Mutating a minibinder against a DUF1841 domain protein

The target was a DUF1841 domain-containing protein from Gammaproteobacteria: MDKYDPANPIGSEEWLALDEAKQIELVRDFHAELDLEMPVDALSIHLSIHVIVENQLAMGVELIPETIAKLTRQGLNRHEAIHVIGAILSEDIFDLVKGNIEEFSPTKYRRRLEKITAKRWLKGKY

The starting design was an 81-residue minibinder: MTRSERVIEELVEELREEGVSERAIELARRIAAALGDQGRRFLYVIRDYAANRAREYREAGDIEYAEGLEKVVRIIERMLQ

Predicted complex (target, then binder):
Amino acid sequence: MDKYDPANPIGSEEWLALDEAKQIELVRDFHAELDLEMPVDALSIHLSIHVIVENQLAMGVELIPETIAKLTRQGLNRHEAIHVIGAILSEDIFDLVKGNIEEFSPTKYRRRLEKITAKRWLKGKY
Amino acid sequence: MTRSERVIEELVEELREEGVSERAIELARRIAAALGDQGRRFLYVIRDYAANRAREYREAGDIEYAEGLEKVVRIIERMLQ
């Protein structure tokens, strides 16, 4: 795989066969072309979470394919839908890291995925 | 044992050998548990969040915890080489 395009993903088995460093590199190279202004450490977290969500999607983790399908039906492109899921996941991890919660709650995570819509995302309500 | 379980146990073993506090080790375990079976991919996430928190805790004066998190970062970077 020479170039990653979130709008045109390769097959799930092919994606999961890539080593972790290659997945990060591919996602990083895609975001570099977007010319985003983002602090280096925030970008690093963004890239690693992006890879995690792509892997959840390729593995068929409960609610992940359905949430992508929902958000795209509602007008988001695939890359933007991945970022929505990534934002929800990273917020829960950040709460865990800060000590605001003592354990990650799969139930809370699933409820947030079920509730999110393109309209809520565009309003900043996620 | 899953790939992720093998990876986290290797990390924890390395962290204990270096004398990293159980507080920092528990953080690593909780992030790995949250991410599920990601193989080595959660190492990147753990490293990035540990580095971020180490800076915050140093600024807040919790030097012992910050040093533990910095060791987590270094050990993960070694594992990813």
């Amino acid at each position: 795989m020479d170039k990653y395009d979130p709008a045109n993903p390769i097959g799930s088995e092919e994606w999961l066969a890539l080593d972790e460093a290659k997945q990060i590199e591919l996602v990083r190279d895609f975001h570099a072309e977007l010319d985003l202004e983002m602090p280096v450490d925030a970008l690093s977290i963004h890239l690693s979470i992006h890879v995690i969500v792509e892997n959840q999607l390729a593995m068929g983790v409960e609610l992940i394919p359905e949430t992508i399908a929902k958000l795209t039906r509602q007008g988001l492109n695939r890359h933007e839908a991945i970022h929505v899921i990534g934002a929800i996941l990273s917020e829960d991890i950040f709460d865990l890291v800060k000590g605001n919660i003592e354990e990650f709650s799969p139930t809370k995570y699933r409820r947030r995925l079920e509730k999110i819509t393109a309209k809520r995302w565009l309003k900043g309500k996620y | 044992m899953t790939r992720s379980e093998r990876v986290i146990e290797e990390l924890v073993e390395e962290l204990r050998e270096e004398g990293v506090s159980e507080r920092a080790i528990e953080l690593a375990r909780r992030i790995a548990a949250a991410l599920g079976d990601q193989g080595r991919r959660f190492l990147y996430v753990i490293r990035d969040y540990a580095a971020n928190r180490a800076r915050e805790y140093r600024e807040a004066g919790d030097i012992e915890y910050a040093e533990g998190l910095e060791k987590v970062v270094r050990i993960i970077e070694r594992m990813l080489q």

The site was mostly helical. Binder helix 3 lay along the target's hydrophobic I45, I49, I52, I93 and F94, passed its polar S44 and S48, and reached its acidic E20 and D41. Binder helix 2 covered target L96, V97 and F104. Every structure and change in binding described here was predicted, not measured. Each mutant was made from and compared with the current lead, initially the starting design.

1. The Y44->H/D48->K mutant was predicted to be strongly detrimental. Binder Y44 had rested against target E20 and I24, while D48 had hydrogen-bonded to target S44 and S48. The mutant could not be placed reliably, so the effects of the smaller ring and the reversed charge remained unresolved. The starting design was kept.

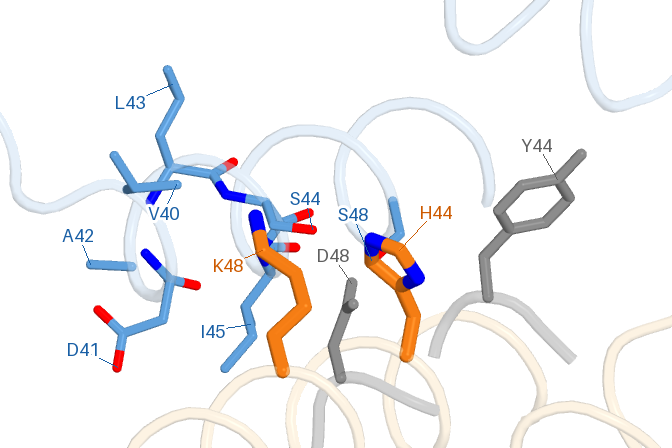
Y44->H/D48->K laid onto the earlier pose near target D41, S44, I45 and S48, with old side chains gray, new ones orange and target residues blue. Dashes in these pictures mark polar contacts in a single prediction; some don't hold up in repeat predictions, and the text doesn't count them.

2. Y49->F was likely a large improvement. Binder Y49 had contacted target I45, I93, F94 and V97; phenylalanine kept the first three and exchanged V97 for I49. Removing the hydroxyl probably let the ring settle among these nonpolar side chains without burying a polar group. Binder N52 also gained contact with target F94, although R30 lost its hydrogen bond to the target's E102 backbone. This mutant became the current lead.

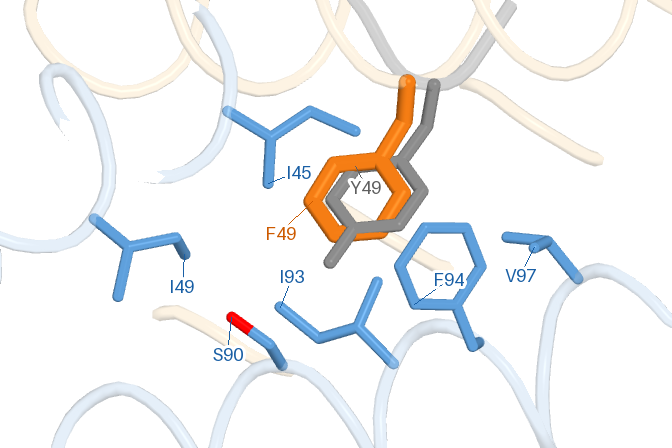
Y49->F among target I45, I49, I93, F94 and V97.

3. The binder bearing R41->W/V45->S was predicted to fall far short of the current lead. Binder R41 had hydrogen-bonded to target Q23, and V45 had nestled against target S48, I49 and I52. No dependable pose emerged; either a bulky ring at 41 or a small polar group at 45 could have been responsible.

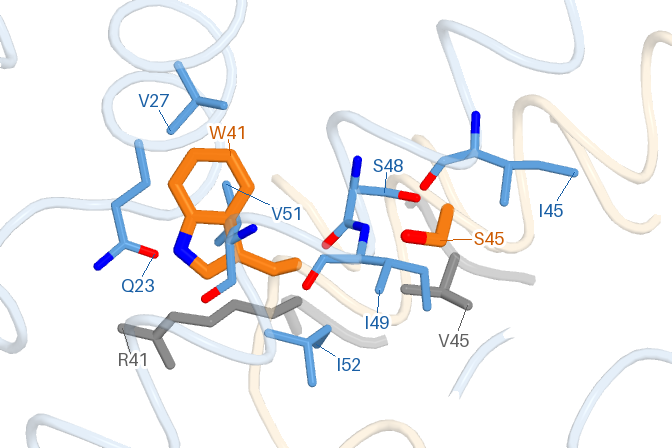
R41->W/V45->S laid onto the earlier pose, with target Q23, S48, I49 and I52.

4. For D37->F/R41->K, the computed verdict was strongly detrimental. Binder D37, in a loop, had only grazed target M59, whereas R41 had engaged target E20, Q23 and N55. Lysine keeps the charge but lacks arginine's broad hydrogen-bonding group. That may have mattered, but the placement was uncertain and the loop had changed too.

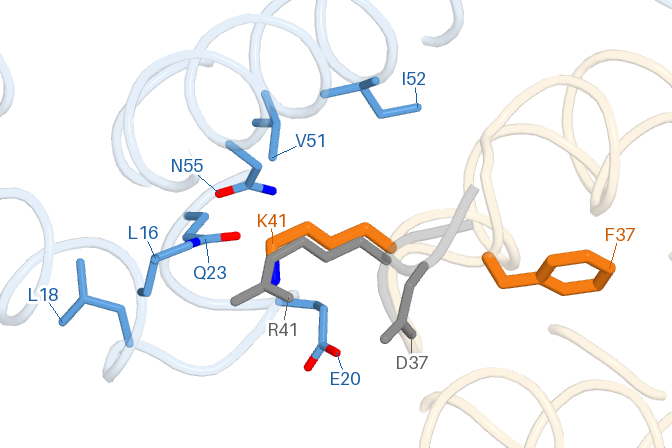
D37->F/R41->K near target E20, Q23 and N55.

5. L27->A was likely a major setback. Binder L27 had leaned on target V97 from helix 2, and the alanine mutant gave no trustworthy complex. That small contact alone did not explain so large an effect.

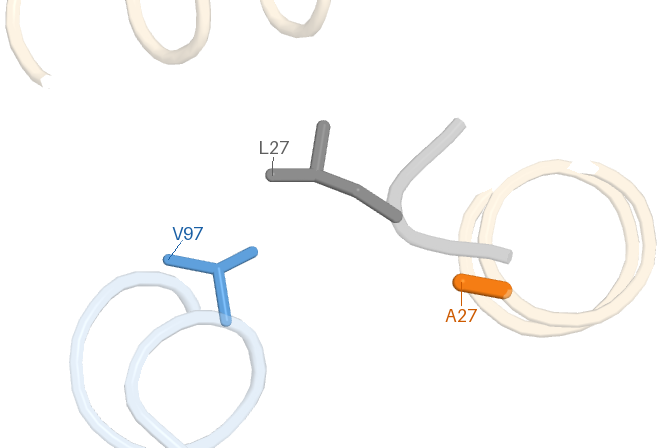
L27->A laid onto the earlier pose beside target V97.

6. The binder bearing Q38->K greatly underperformed the current lead in the predictions. Binder Q38 had lain against target I52 from the loop before helix 3. A positive charge may have been costly beside that hydrophobic residue, although the lysine's position could not be established.

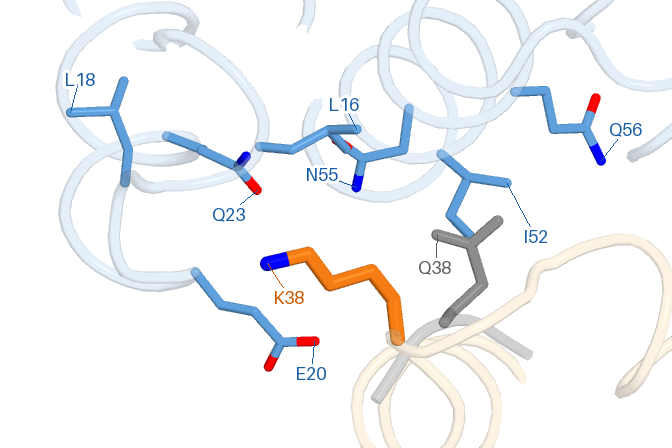
Q38->K near target I52, N55 and Q56.

7. The R47->Y/N52->F mutant was computed to be highly detrimental. Binder R47 had only brushed target S44, and tyrosine found no lasting partner. Binder F52 still met target I45 and F94 but could not make asparagine's hydrogen bond to target D41. That loss may have contributed, though neither mutation was tested alone.

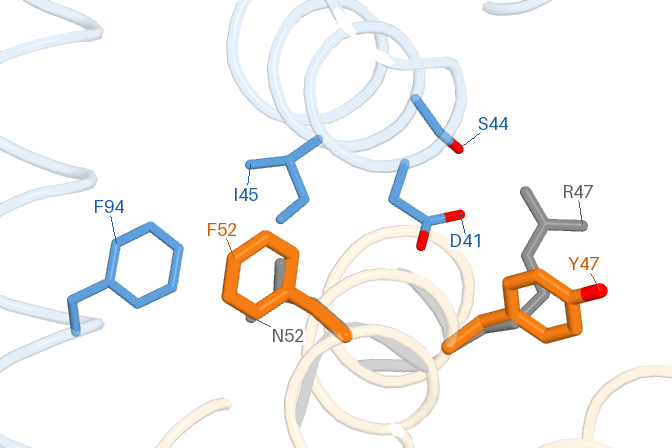
R47->Y/N52->F with target D41, S44, I45 and F94.

8. Q38->K/F49->N was likely a severe setback. It combined the lysine already disfavored beside target I52 with a small amide in place of the ring that had met target I45, I49, I93 and F94. No reliable pose was found, and the lysine alone could have accounted for the result.

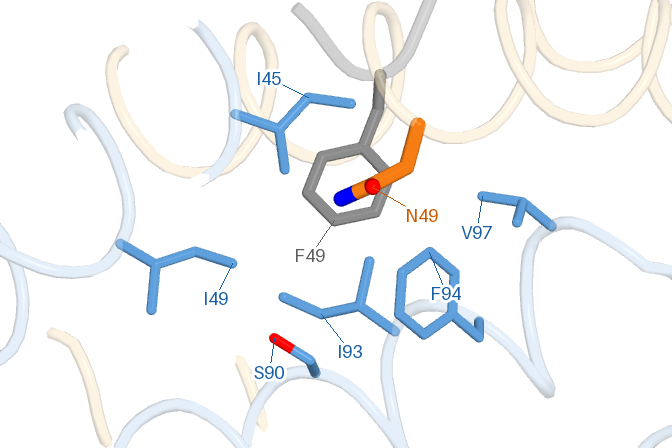
F49->N amid target I45, I49, I93 and F94.

9. The binder bearing R40->Y/R55->Y was expected to perform far below the current lead. Binder R40 had contacted target E20, and R55 had formed a salt bridge with target D41. The tyrosine at 40 hardly reached E20, and the one at 55 made no consistent contact. Together, they suggested that these acidic target residues suited positive partners better than neutral rings.

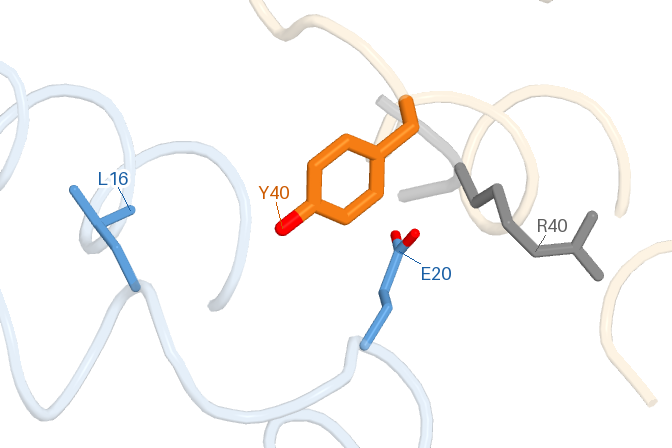
R40->Y beside target L16 and E20.

10. For R30->K/D48->A, the predicted verdict was beneficial. Binder K30 preserved the contact with target L96. Binder A48 gave up the hydrogen bonds to target S44 and S48 but stayed against S44 and I45, while binder N52 added packing against target D41. Aspartate's bonds may not have repaid the cost of shielding its charge from water, though the gain could have come from either mutation. Both were carried forward.

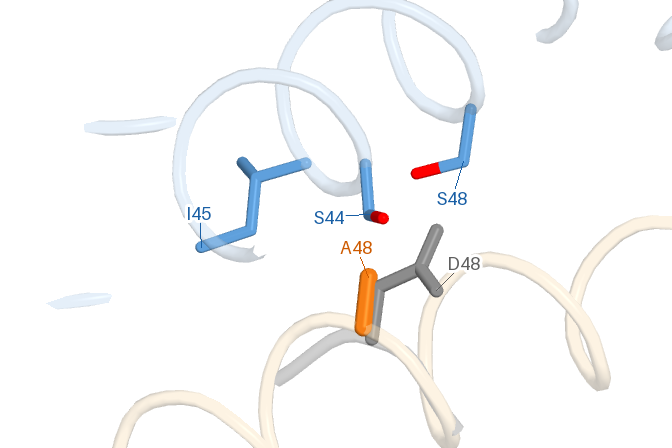
D48->A facing target S44, I45 and S48.

11. Y57->S was likely a wash. Neither side chain at this helix 3 position held a contact with the target. Other contacts shifted both ways: binder K30 gained a hydrogen bond to the target's E102 backbone, for example, while N52 lost touch with target F94. The mutation was not kept.

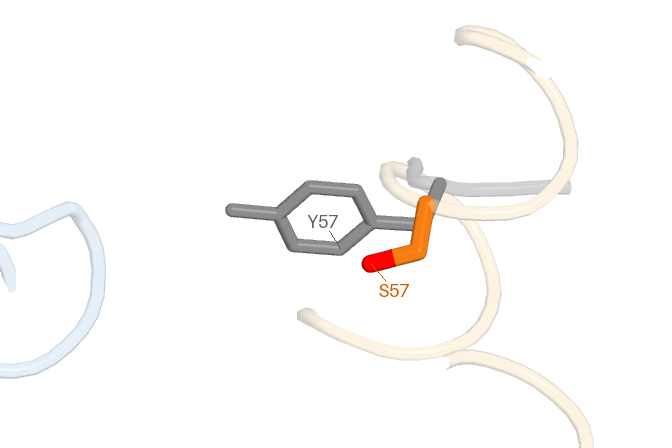
Y57->S, with no target residue close enough to draw.

12. The binder bearing L27->D was predicted to perform like the current lead. Aspartate only skimmed target L96 and V97, though new contacts appeared elsewhere, including binder I31 with target I93 and binder V45 with target I49. Leucine's packing against target V97 thus seemed dispensable here, and why alanine had fared so poorly in the earlier lead remained unclear. Leucine was retained.

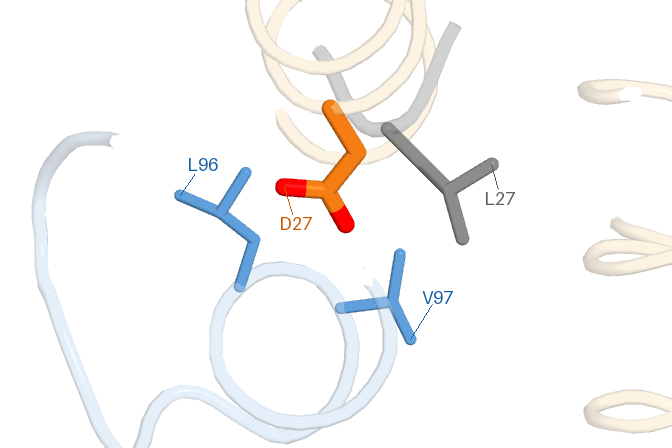
L27->D beside target L96 and V97.

13. The A34->Y/F49->N mutant was predicted to be very detrimental. Binder A34 had touched target F104; tyrosine also reached target L89, I93 and Y109 and hydrogen-bonded to D92. Binder N49, however, made only glancing contact with target I93 and V97, and N52 lost its hydrogen bond to target D41. The added contacts on helix 2 apparently could not replace the ring at 49, or carried a cost of their own.

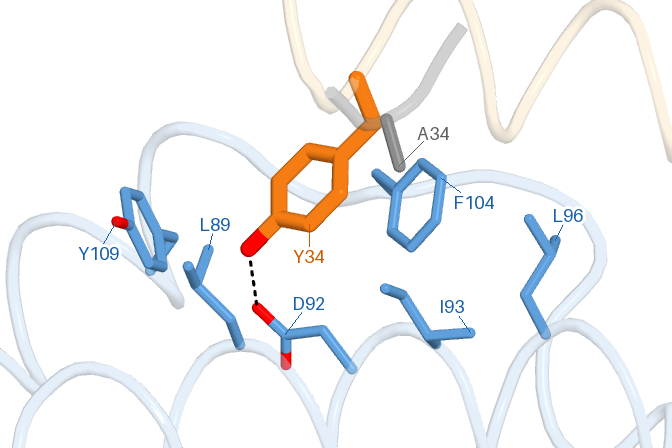
A34->Y among target L89, D92, I93, F104 and Y109.

14. R41->N/F49->H was likely a large step backward. Binder N41 still touched target E20 but lost N55 and the hydrogen bond to Q23. Binder H49 met the same target residues as the original tyrosine, again missing I49, and binder V45 lost contact with target S48 and I52. Shorter reach at 41 and a more polar ring at 49 were both plausible causes.

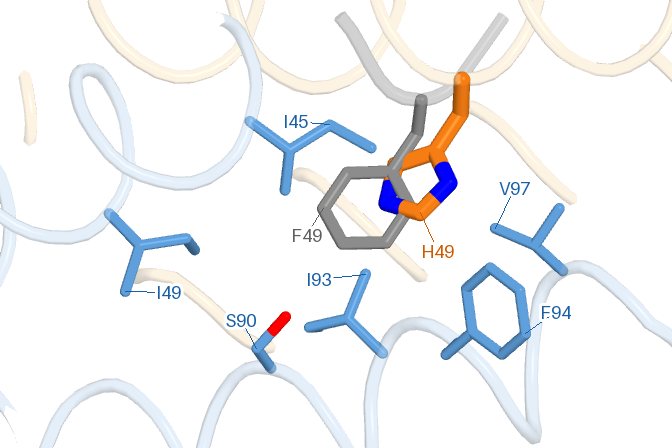
F49->H with target I45, I49, I93, F94 and V97.

15. The binder bearing E14->R/F42->I outperformed the current lead in the predictions. Neither position 14 in helix 1 nor position 42 in helix 3 made a persistent target contact before or after, so the contacts did not explain the gain. An effect on the binder's own fold or overall charge was possible. Both mutations were carried forward.

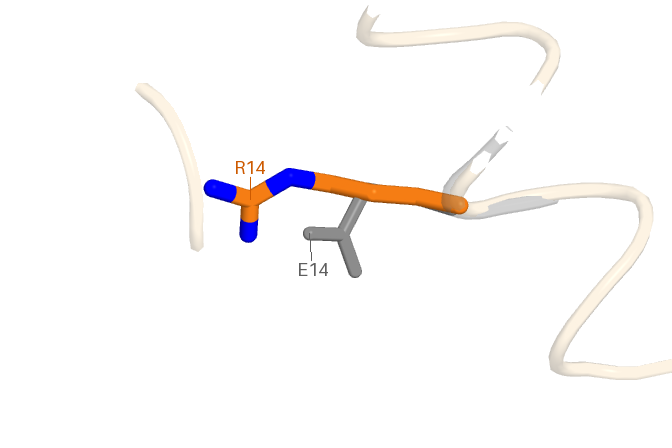
E14->R, with no target residue near enough to show.

16. For F49->A, the computed verdict was sharply detrimental. Binder F49 had been surrounded by target I45, I49, S90, I93 and F94, whereas alanine scarcely reached I45 and V97. Binder N52 also lost its hold on target D41 and I45, and new hydrogen bonds from R53 to the target backbone did not compensate. This single mutation gave the clearest evidence that the ring served as an anchor.

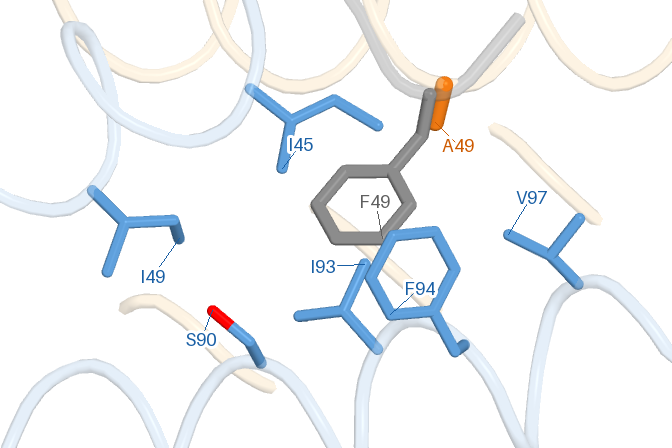
F49->A among target I45, I49, S90, I93 and F94.

17. V45->I was likely a major setback. The binder's isoleucine met target S48, I49 and I52, just as valine had, but binder L35, R41 and F49 lost contact with target I52, V51 and I49, respectively. One extra carbon in an already snug space probably pushed the neighboring surfaces apart.

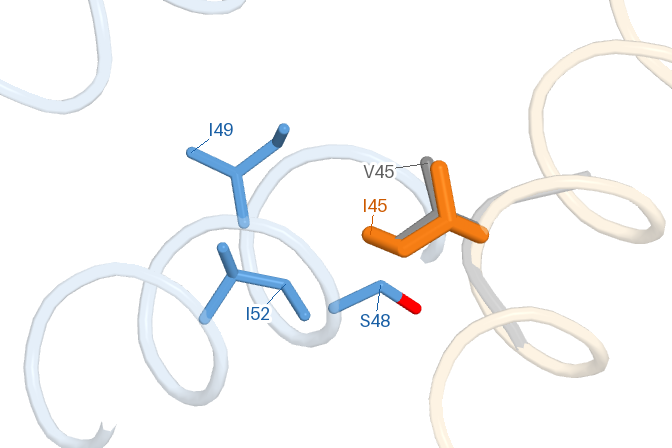
V45->I against target S48, I49 and I52.

18. The binder bearing A48->G/N52->R was expected to roughly match the current lead. Glycine kept only faint contact with target S44 and I45. Arginine lay against target D41 and F94, but without asparagine's hydrogen bond to D41 or its contact with I45. A positive charge near that acid may have offset the losses. Neither mutation was adopted.

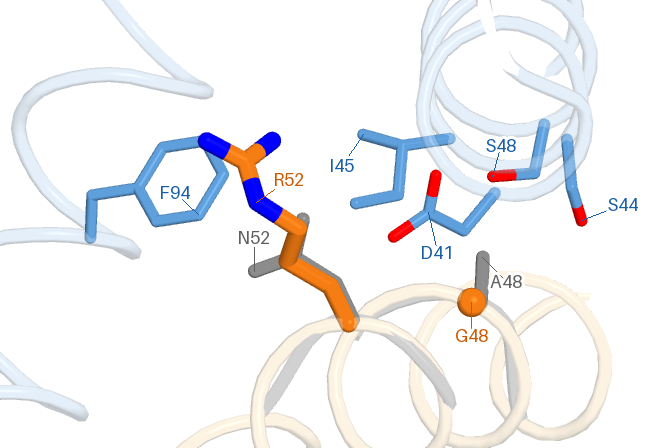
A48->G/N52->R with target D41, S44, I45 and F94.

19. The A48->G/N52->S mutant was predicted to be inconsequential. Glycine again made little contact, and serine only grazed target D41, I45 and F94. Binder N52's hydrogen bond therefore appeared nonessential, suggesting that mutant 7 had suffered more from phenylalanine's rigid bulk or from the change at 47. The current lead was unchanged.

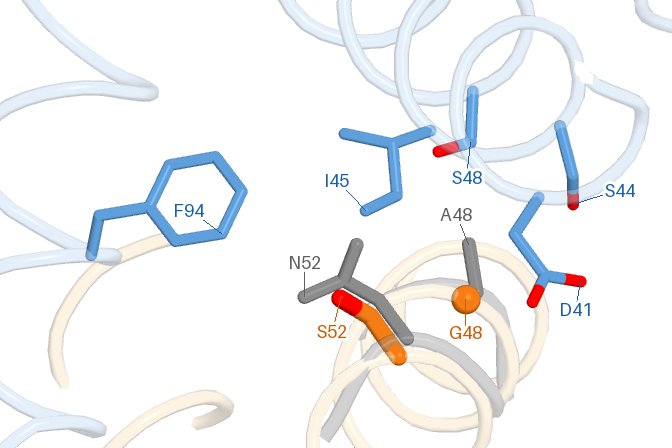
A48->G/N52->S with target D41, S44, I45 and F94.

The best design overall was mutant 15, which carried E14->R/R30->K/F42->I/D48->A/Y49->F. Its interface was modelled with confidence, and it was predicted to bind far better than the start.

Its sequence was: MTRSERVIEELVERLREEGVSERAIELARKIAAALGDQGRRILYVIRAFAANRAREYREAGDIEYAEGLEKVVRIIERMLQ

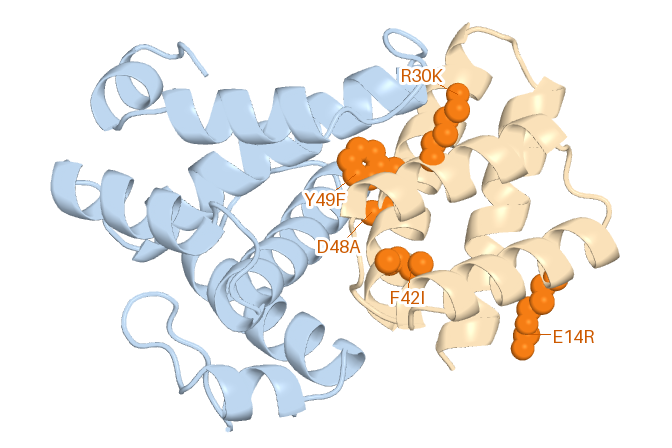
The whole final complex, with the target pale blue, the binder pale orange and side chains that differ from the start as orange spheres.

Against this target, the predictions favored a closely fitted hydrophobic center on binder helix 3. Position 49 did best with phenylalanine, a large ring without polar groups, against target I45, I49, I93 and F94. Position 45 did best with valine against target S48, I49 and I52. Around that center, the favored binder kept a neutral Q38 beside target I52, R40 and R41 near target E20 and Q23, Y44 against target I24, and R55 paired with target D41, although the evidence for the arginines and Y44 came only from double mutants. A small, uncharged residue at 48 was favored together with K30, as was R14 together with I42, neither of which held a target contact.

The predictions argued against shrinking the binder's ring at 49 or making it polar, enlarging valine 45, or placing lysine at 38 or alanine at 27. They were more tolerant at binder positions 48, 52 and 57, and accepted aspartate at 27. Overall, they favored preserving the fit at 45 and 49 over adding contacts around it.